# Designing a minibinder for 5-formyltetrahydrofolate cyclo-ligase

The target, 5-formyltetrahydrofolate cyclo-ligase from Burkholderiaceae: MQTKNDPKRALRATLLASREAHNEHPARAALNEVLAARLAEVIDRYEVSCVGFYWPVAGEFDARAVLTQWLAADASRSAALPIVVQPHAPMVFHAWHAQSAMKTGRYRIPVPEDETVVVPELLLIPCVGFDADRFRLGYGGGYYDRTLAAWPDAKKPVTIGIAFEAGKCDALPREAHDVPLDGIVTEEKTY

The starting design, a 64-residue minibinder: MTLRELLKSKIKEFGDDEDKFKMFLIDYLEKNPKARKEIKKIFDELGVDSSLLATAIAFLPKNN

Co-folded model of the target and the binder:
């Protein structure tokens, strides 16, 4: 695997390296609190009953507390985590709640033992980087792009990116097929 | 087999399948956490994309 002349690869490496330091910053706890409050408001604004989110890897915002409180407020609500069933395939979402029994999934990411499939109405999507036009830079595997392209319901989910402002870029490289997210939430702003 | 020889073998084995290579790196680094610096040096020498190592590191479990 030789280095390709691809600006996204270089940018991703830079952003991931700086994210490690950001995760250890003393102010991180305060940033988490502000982002959590803003995220909770954004989710309520869309009036959805089922939210797909993500289990955080190092440096990502942990949305579990927000979803736990959201679920507790209305028994008709459901949450779900994505499952990588096989490489290069669309992800499937399995039901989750704060007391769910968990097992190790692909890429060492915890997934629910309960394999009940749900189809979320809103997706929280982690961003390695983003820009003000709501384009997202991910980890390079294309999993969210493939998942949205093969979405099982005719109605596509609302897509909300989650990031810290430190991941904001001036303008991400983009291709003609790239679609912006419906929103991006940071500790400073909703884009 | 040296770490360099192992990495070159896996690059050849996986070809353009970066997902399999990232999965190999995650597994290797979980078992060999002190290898980060050596892998980075080898990747620089071989011209391997540095974002592959950075991504694998992001997926490693945190120390509790």

The site includes the target's N-terminal loop, Met1 to Lys4, and a helical face bearing Arg9, Arg12, Ala13, Leu16, Arg19 and Glu20. Other loops supply Pro56 to Ala58, Pro87, His88, Tyr107 and Tyr139, strands add Arg106, Arg108 and Ile109, and Tyr143 lies in a helix.

All structures and binding effects here are predictions and should not be taken as experimental findings. The starting design cannot be placed reliably on the target. Each candidate mutates the binder and is compared with its parent, the best design so far.

## 1. K22I

Is there any binding penalty from K22I?

Result: None is predicted, and no real bonus either. Isoleucine removes the charge of the binder's Lys22 in helix 2 but finds no lasting contact with the target. The starting design stays.

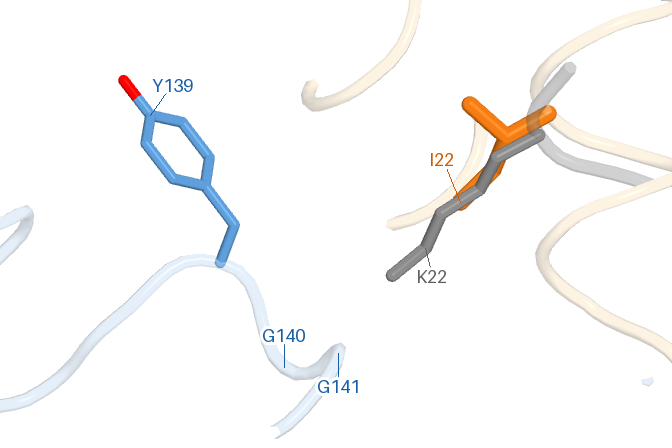
K22I with the old side chain in gray, the new one in orange, and target Tyr139, Gly140 and Gly141 in blue. The close-ups each come from a single predicted structure, whose polar contacts are dashed; the text counts only contacts that most of the models share.

## 2. D19A

Would D19A be worth keeping for binding?

Result: No, predicted binding declines, so it is dropped. Alanine strips the carboxylate from the binder's Asp19 in helix 2. Neither version docks convincingly, so no particular contact explains the loss.

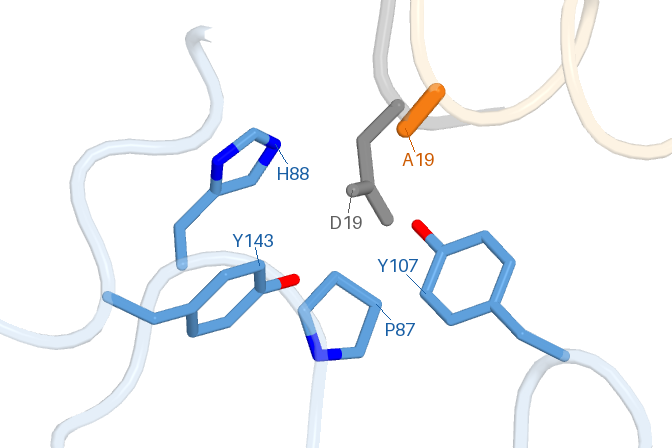
D19A beside target Pro87, His88, Tyr107 and Tyr143.

## 3. D19E

Does D19E loosen the binder's hold on the target?

Result: No, the modelled hold is about the same. The binder's Glu19 keeps the negative charge on a longer side chain, resting against target His88 and hydrogen bonding to Tyr107. These contacts bring no clear advantage, and aspartate stays.

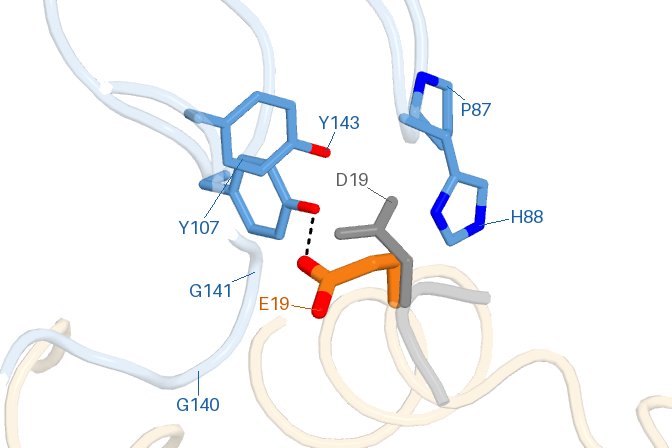
D19E with target Pro87, His88, Tyr107 and Tyr143 nearby.

## 4. L52A

Does L52A carry a binding penalty?

Result: Neither a penalty nor a bonus is expected. Trimming the binder's Leu52 in helix 4 to alanine removes nonpolar surface and leaves the placement unresolved. The mutation is not kept.

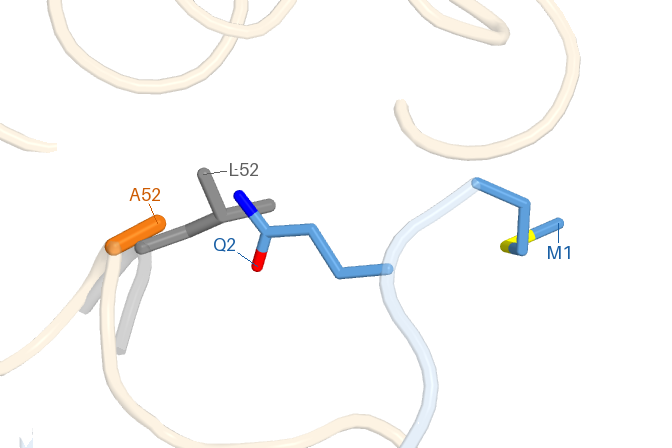
L52A near target Met1 and Gln2.

## 5. R36M

If R36M were adopted, would it earn its place?

Result: Not especially; computed binding barely changes. Methionine replaces the positively charged Arg36 in the binder's helix 3 and has no consistent partner on the target. Arginine stays.

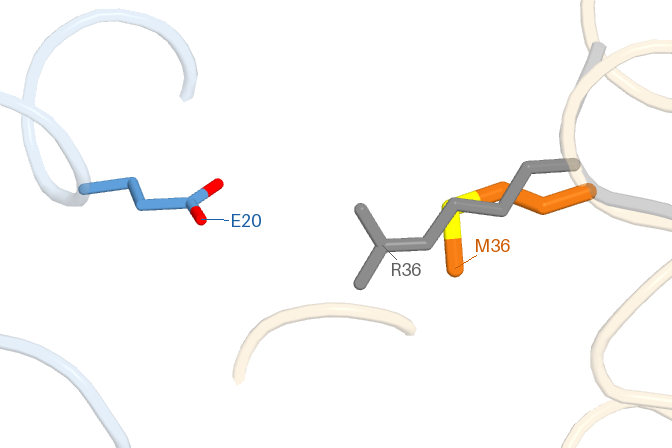
R36M alongside target Glu20.

## 6. S51I

Does S51I reduce how well the binder holds on?

Result: No, the predicted hold is essentially unaffected. With a branched hydrocarbon replacing Ser51 in helix 4, the binder still lacks a dependable position. Serine is retained.

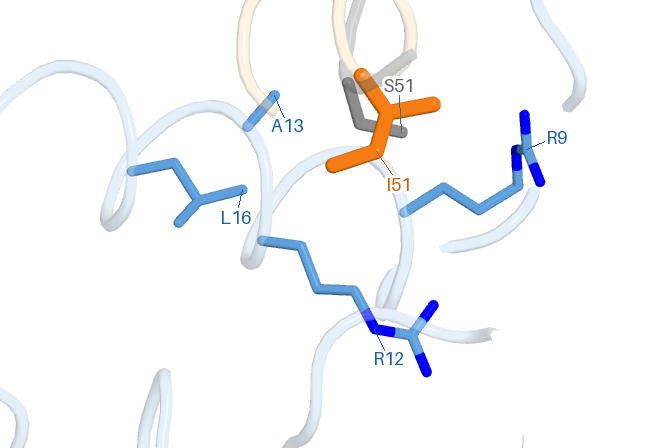
S51I with target Arg9, Arg12, Ala13 and Leu16.

## 7. L52W

Any binding penalty from L52W?

Result: Yes, a penalty is predicted, and the binder keeps Leu52. Tryptophan may be too bulky for this spot in helix 4, where alanine is tolerated, but without a reliable docking that remains a guess.

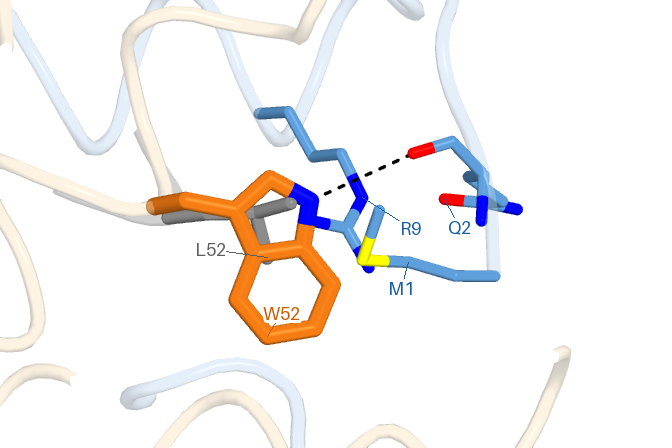
L52W beside target Met1, Gln2 and Arg9.

## 8. D17Y + D19V + G47L

Would D17Y + D19V + G47L be worth adopting?

Result: No, modelled binding declines, and none is kept. The binder loses negative charges at Asp17 in a loop and Asp19 in helix 2, along with the flexible loop residue Gly47. Its placement remains uncertain, and the three effects cannot be separated.

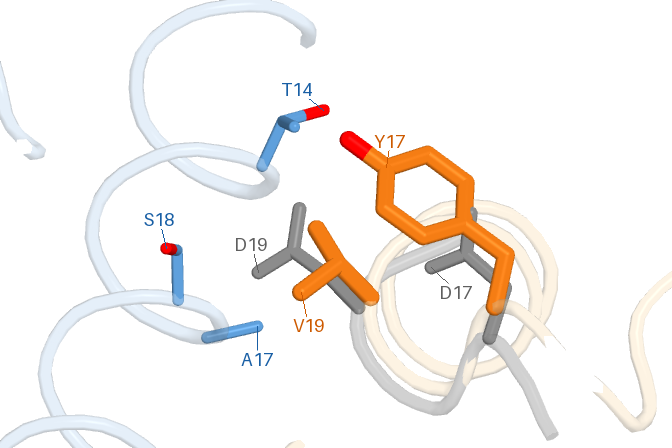
D19V and D17Y near target Thr14, Ala17 and Ser18, with the old binder laid onto the new pose.

## 9. T55V

Does T55V weaken the binder's grip?

Result: No, the predicted grip becomes far firmer. Valine has nearly the shape of the binder's Thr55 in helix 4, with a methyl in place of the hydroxyl. The binder now takes a defined position, with Val55 against target Tyr139. A fully nonpolar side chain probably suits that aromatic ring better, since burying an unpaired hydroxyl is costly. This becomes the best design so far.

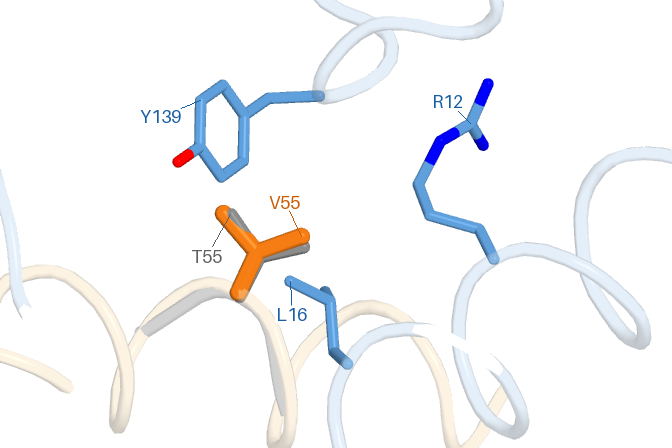
T55V among target Arg12, Leu16 and Tyr139.

## 10. S51D

Is there a binding cost to S51D?

Result: None; it is a large predicted bonus. In helix 4, the binder's Ser51 lies against target Arg9 and Ala13, whereas Asp51 forms salt bridges with both Arg9 and Arg12. Charge pairing likely explains the gain, and the earlier isoleucine offers none.

Elsewhere, binder Asp49 gains contact with target Gln2, and binder Asn63 with target Ala58, while hydrogen bonds to the target backbone at Met1, Thr3 and Tyr139 disappear. S51D is carried forward with T55V.

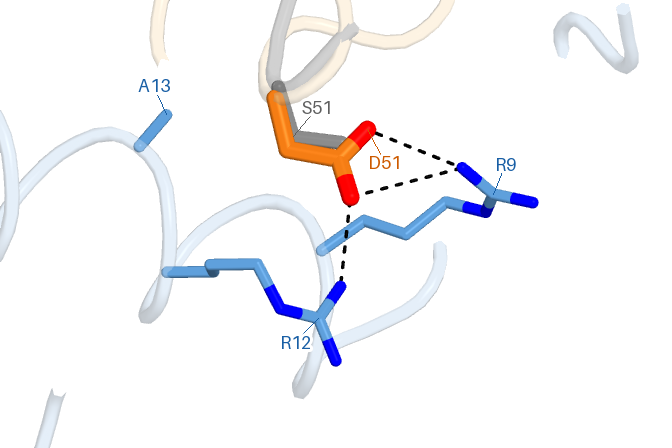
S51D with target Arg9, Arg12 and Ala13.

## 11. E18Y

Would E18Y be worth keeping?

Result: No, computed binding falls sharply. The binder's Glu18 in helix 2 forms a salt bridge with target Arg9. Tyrosine touches target Met1 and hydrogen bonds to Arg9, but carries no charge. Binder Asp51 also loses its bridge to Arg9, and binder Asn63 its packing against target Ala58. The new contacts seem a poor substitute for charge pairing, and Glu18 stays.

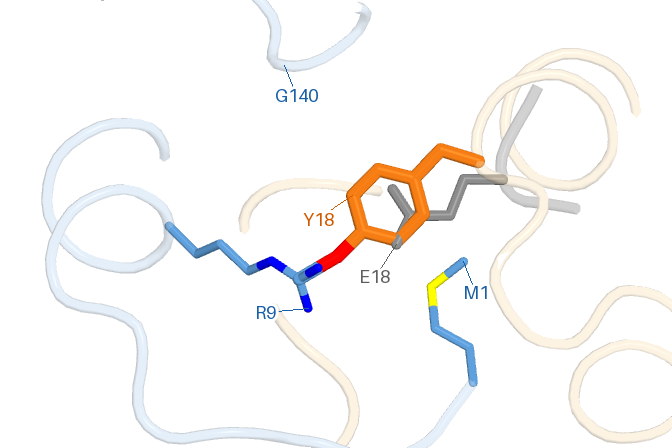
E18Y near target Met1, Arg9 and Gly140.

## 12. R36N + D51Y + F59V

Does R36N + D51Y + F59V reduce the binder's hold?

Result: Yes, the expected hold is greatly reduced, and the set is discarded. Beforehand, binder Arg36 pairs with target Glu20, binder Asp51 pairs with target Arg9 and Arg12, and binder Phe59 in helix 4 nestles among target Val57, Tyr107, Ile109 and Tyr139. Without those charges and that ring, the binder has no clear placement. Any of the three could be responsible.

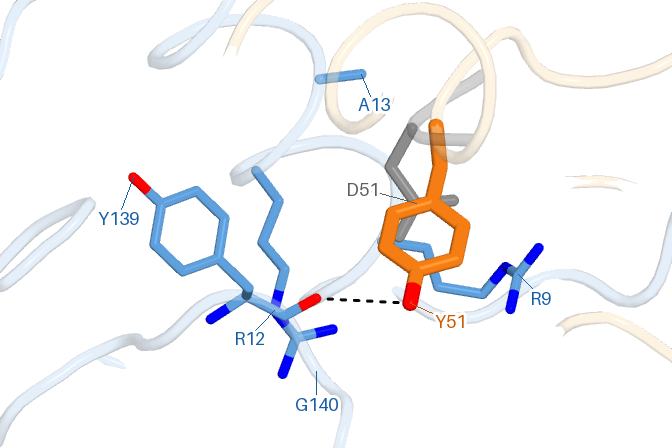
D51Y with target Arg9, Arg12, Ala13 and Tyr139.

## 13. K22I + S50A + I57Y

Any binding penalty from K22I + S50A + I57Y?

Result: None; the prediction is a bonus. In the binder's helix 4, Tyr57 lies against target Glu20, which Ile57 only grazes. Binder position 22 shifts its faint contact from target Tyr139 to Tyr107. In a binder loop, Ser50 brushes target Arg9, Ala10 and Ala13, while Ala50 brushes only Ala13. Binder Asp19 gains a salt bridge to target Arg106, and binder Asp49 loses its packing with target Gln2.

Tyrosine's longer reach and the new bridge may both help, but no single mutation can take the credit. All three join the best design so far.

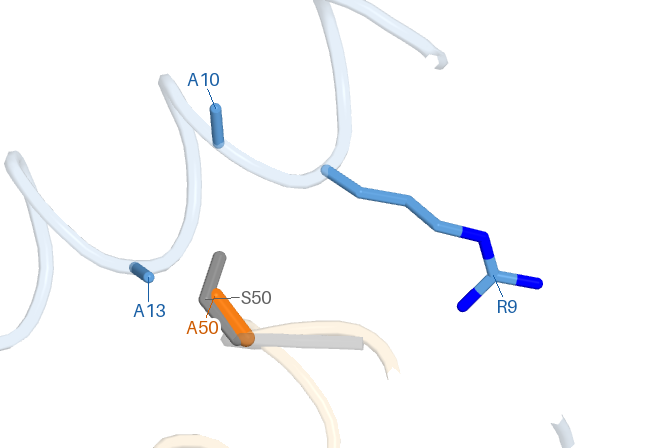
S50A beside target Arg9, Ala10 and Ala13.

## 14. A50S + D51S + V55I

If A50S + D51S + V55I were adopted, would it be worth keeping?

Result: No, predicted binding declines, so the set is dropped. Binder Ser50 only skims the target, and Ile55 reaches target Leu16 as well as Tyr139. Binder Ser51 touches target Arg12 and Ala13 but forfeits both salt bridges. Among other shifts, binder Asp19 loses target Arg106 and Pro87 and gains a hydrogen bond to His88. Lost charge pairing is a plausible cause, though this candidate does not isolate it.

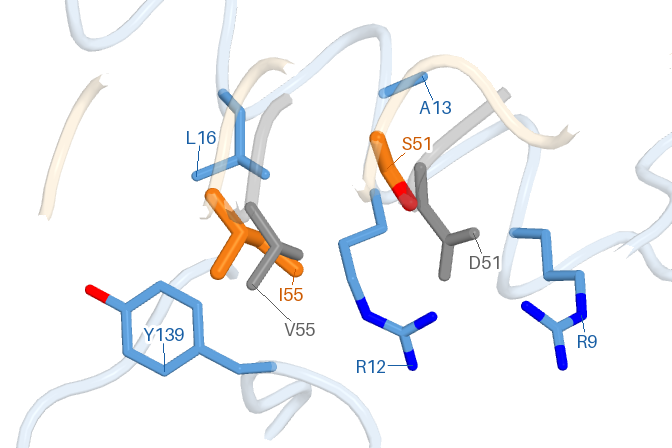
D51S and V55I with target Arg9, Arg12, Ala13, Leu16 and Tyr139.

## 15. D19I

Does D19I loosen the hold on the target?

Result: Yes, the modelled hold is far weaker. Binder Asp19 touches target Pro87, hydrogen bonds to Tyr107 and pairs with Arg106. Isoleucine can make neither polar interaction, and the docking becomes uncertain. With alanine also unfavorable and glutamate tolerated earlier, the position appears to need a carboxylate. Asp19 stays.

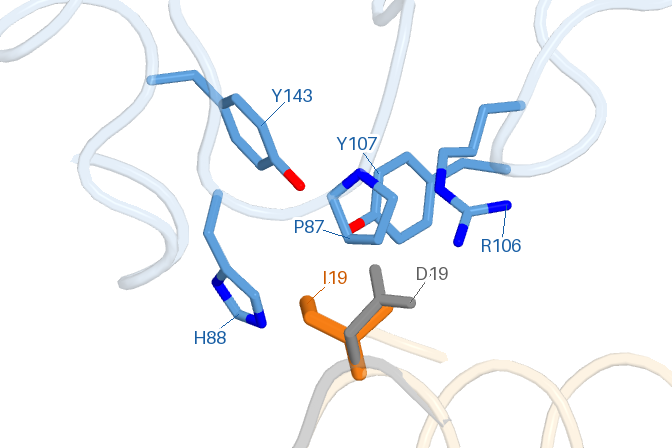
D19I near target Pro87, His88, Arg106 and Tyr107, with the variant laid onto the earlier design's pose.

## 16. K10I

Does K10I bring a binding penalty?

Result: None is computed, and no bonus either. The binder's Lys10 in helix 1 only just reaches target Met1, and isoleucine makes no persistent contact, suggesting a peripheral position. A hydrogen bond from the backbone of binder Leu46 to target Gln2 disappears with little apparent effect. Lysine is retained.

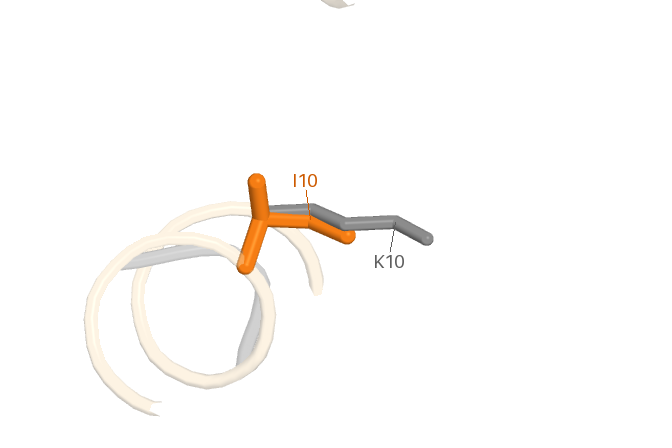
K10I, with no target residue close enough to be drawn.

## 17. D51S + L52W + A58I

Would D51S + L52W + A58I be worth keeping?

Result: No, predicted binding drops steeply, and none is kept. All three sit in the binder's helix 4, where Asp51 bridges target Arg9 and Arg12, Leu52 rests on target Met1, and the binder's Ala58 shares a backbone hydrogen bond with the target's Ala58. The mutated binder cannot be positioned reliably. Lost charge and added bulk may both contribute, in unknown shares.

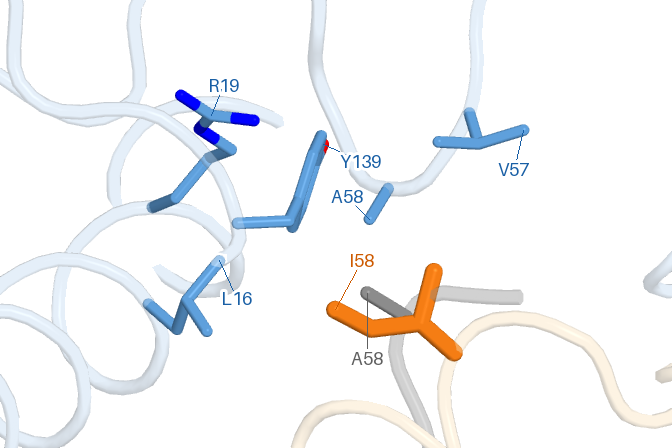
Binder mutation A58I among target Leu16, Arg19, Val57, Ala58 and Tyr139.

## The final design

The best design overall is candidate 13, which carries K22I + S50A + S51D + T55V + I57Y and is predicted to bind far better than the start, with a confidently modelled interface.

Its sequence: MTLRELLKSKIKEFGDDEDKFIMFLIDYLEKNPKARKEIKKIFDELGVDADLLAVAYAFLPKNN

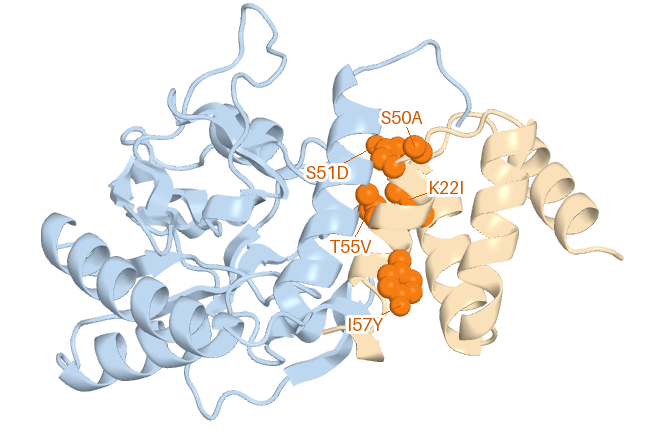
The whole final complex, with the target in pale blue, the binder in pale orange and side chains that differ from the start as orange spheres.

## What this target wants from a binder

The predictions favor acidic side chains facing the target's arginines. Binder Asp51 pairs with Arg9 and Arg12, binder Glu18 with Arg9, and binder Asp19 with Arg106, each supported by a single-mutation comparison. Other modelled salt bridges, of less certain importance, join binder Asp49 to target Arg9, binder Asp27 and Glu30 to target Arg108, and binder Arg36 to target Glu20.

They also favor a largely nonpolar face on the binder's helix 4. Val55 against target Tyr139 has the clearest support. Around it, aromatic Phe59 meets target Val57, Tyr107, Ile109 and Tyr139, Leu52 meets target Met1, and Tyr57 meets target Glu20. Small alanines at binder positions 54 and 58 sit by target Leu16 and the backbone of target Ala58, respectively.

The predictions argue against replacing the acids at binder positions 18, 19 and 51 with neutral side chains, and against tryptophan at 52. Shrinking binder Phe59 or enlarging binder Ala58 also looks risky, though each is tried only alongside other mutations.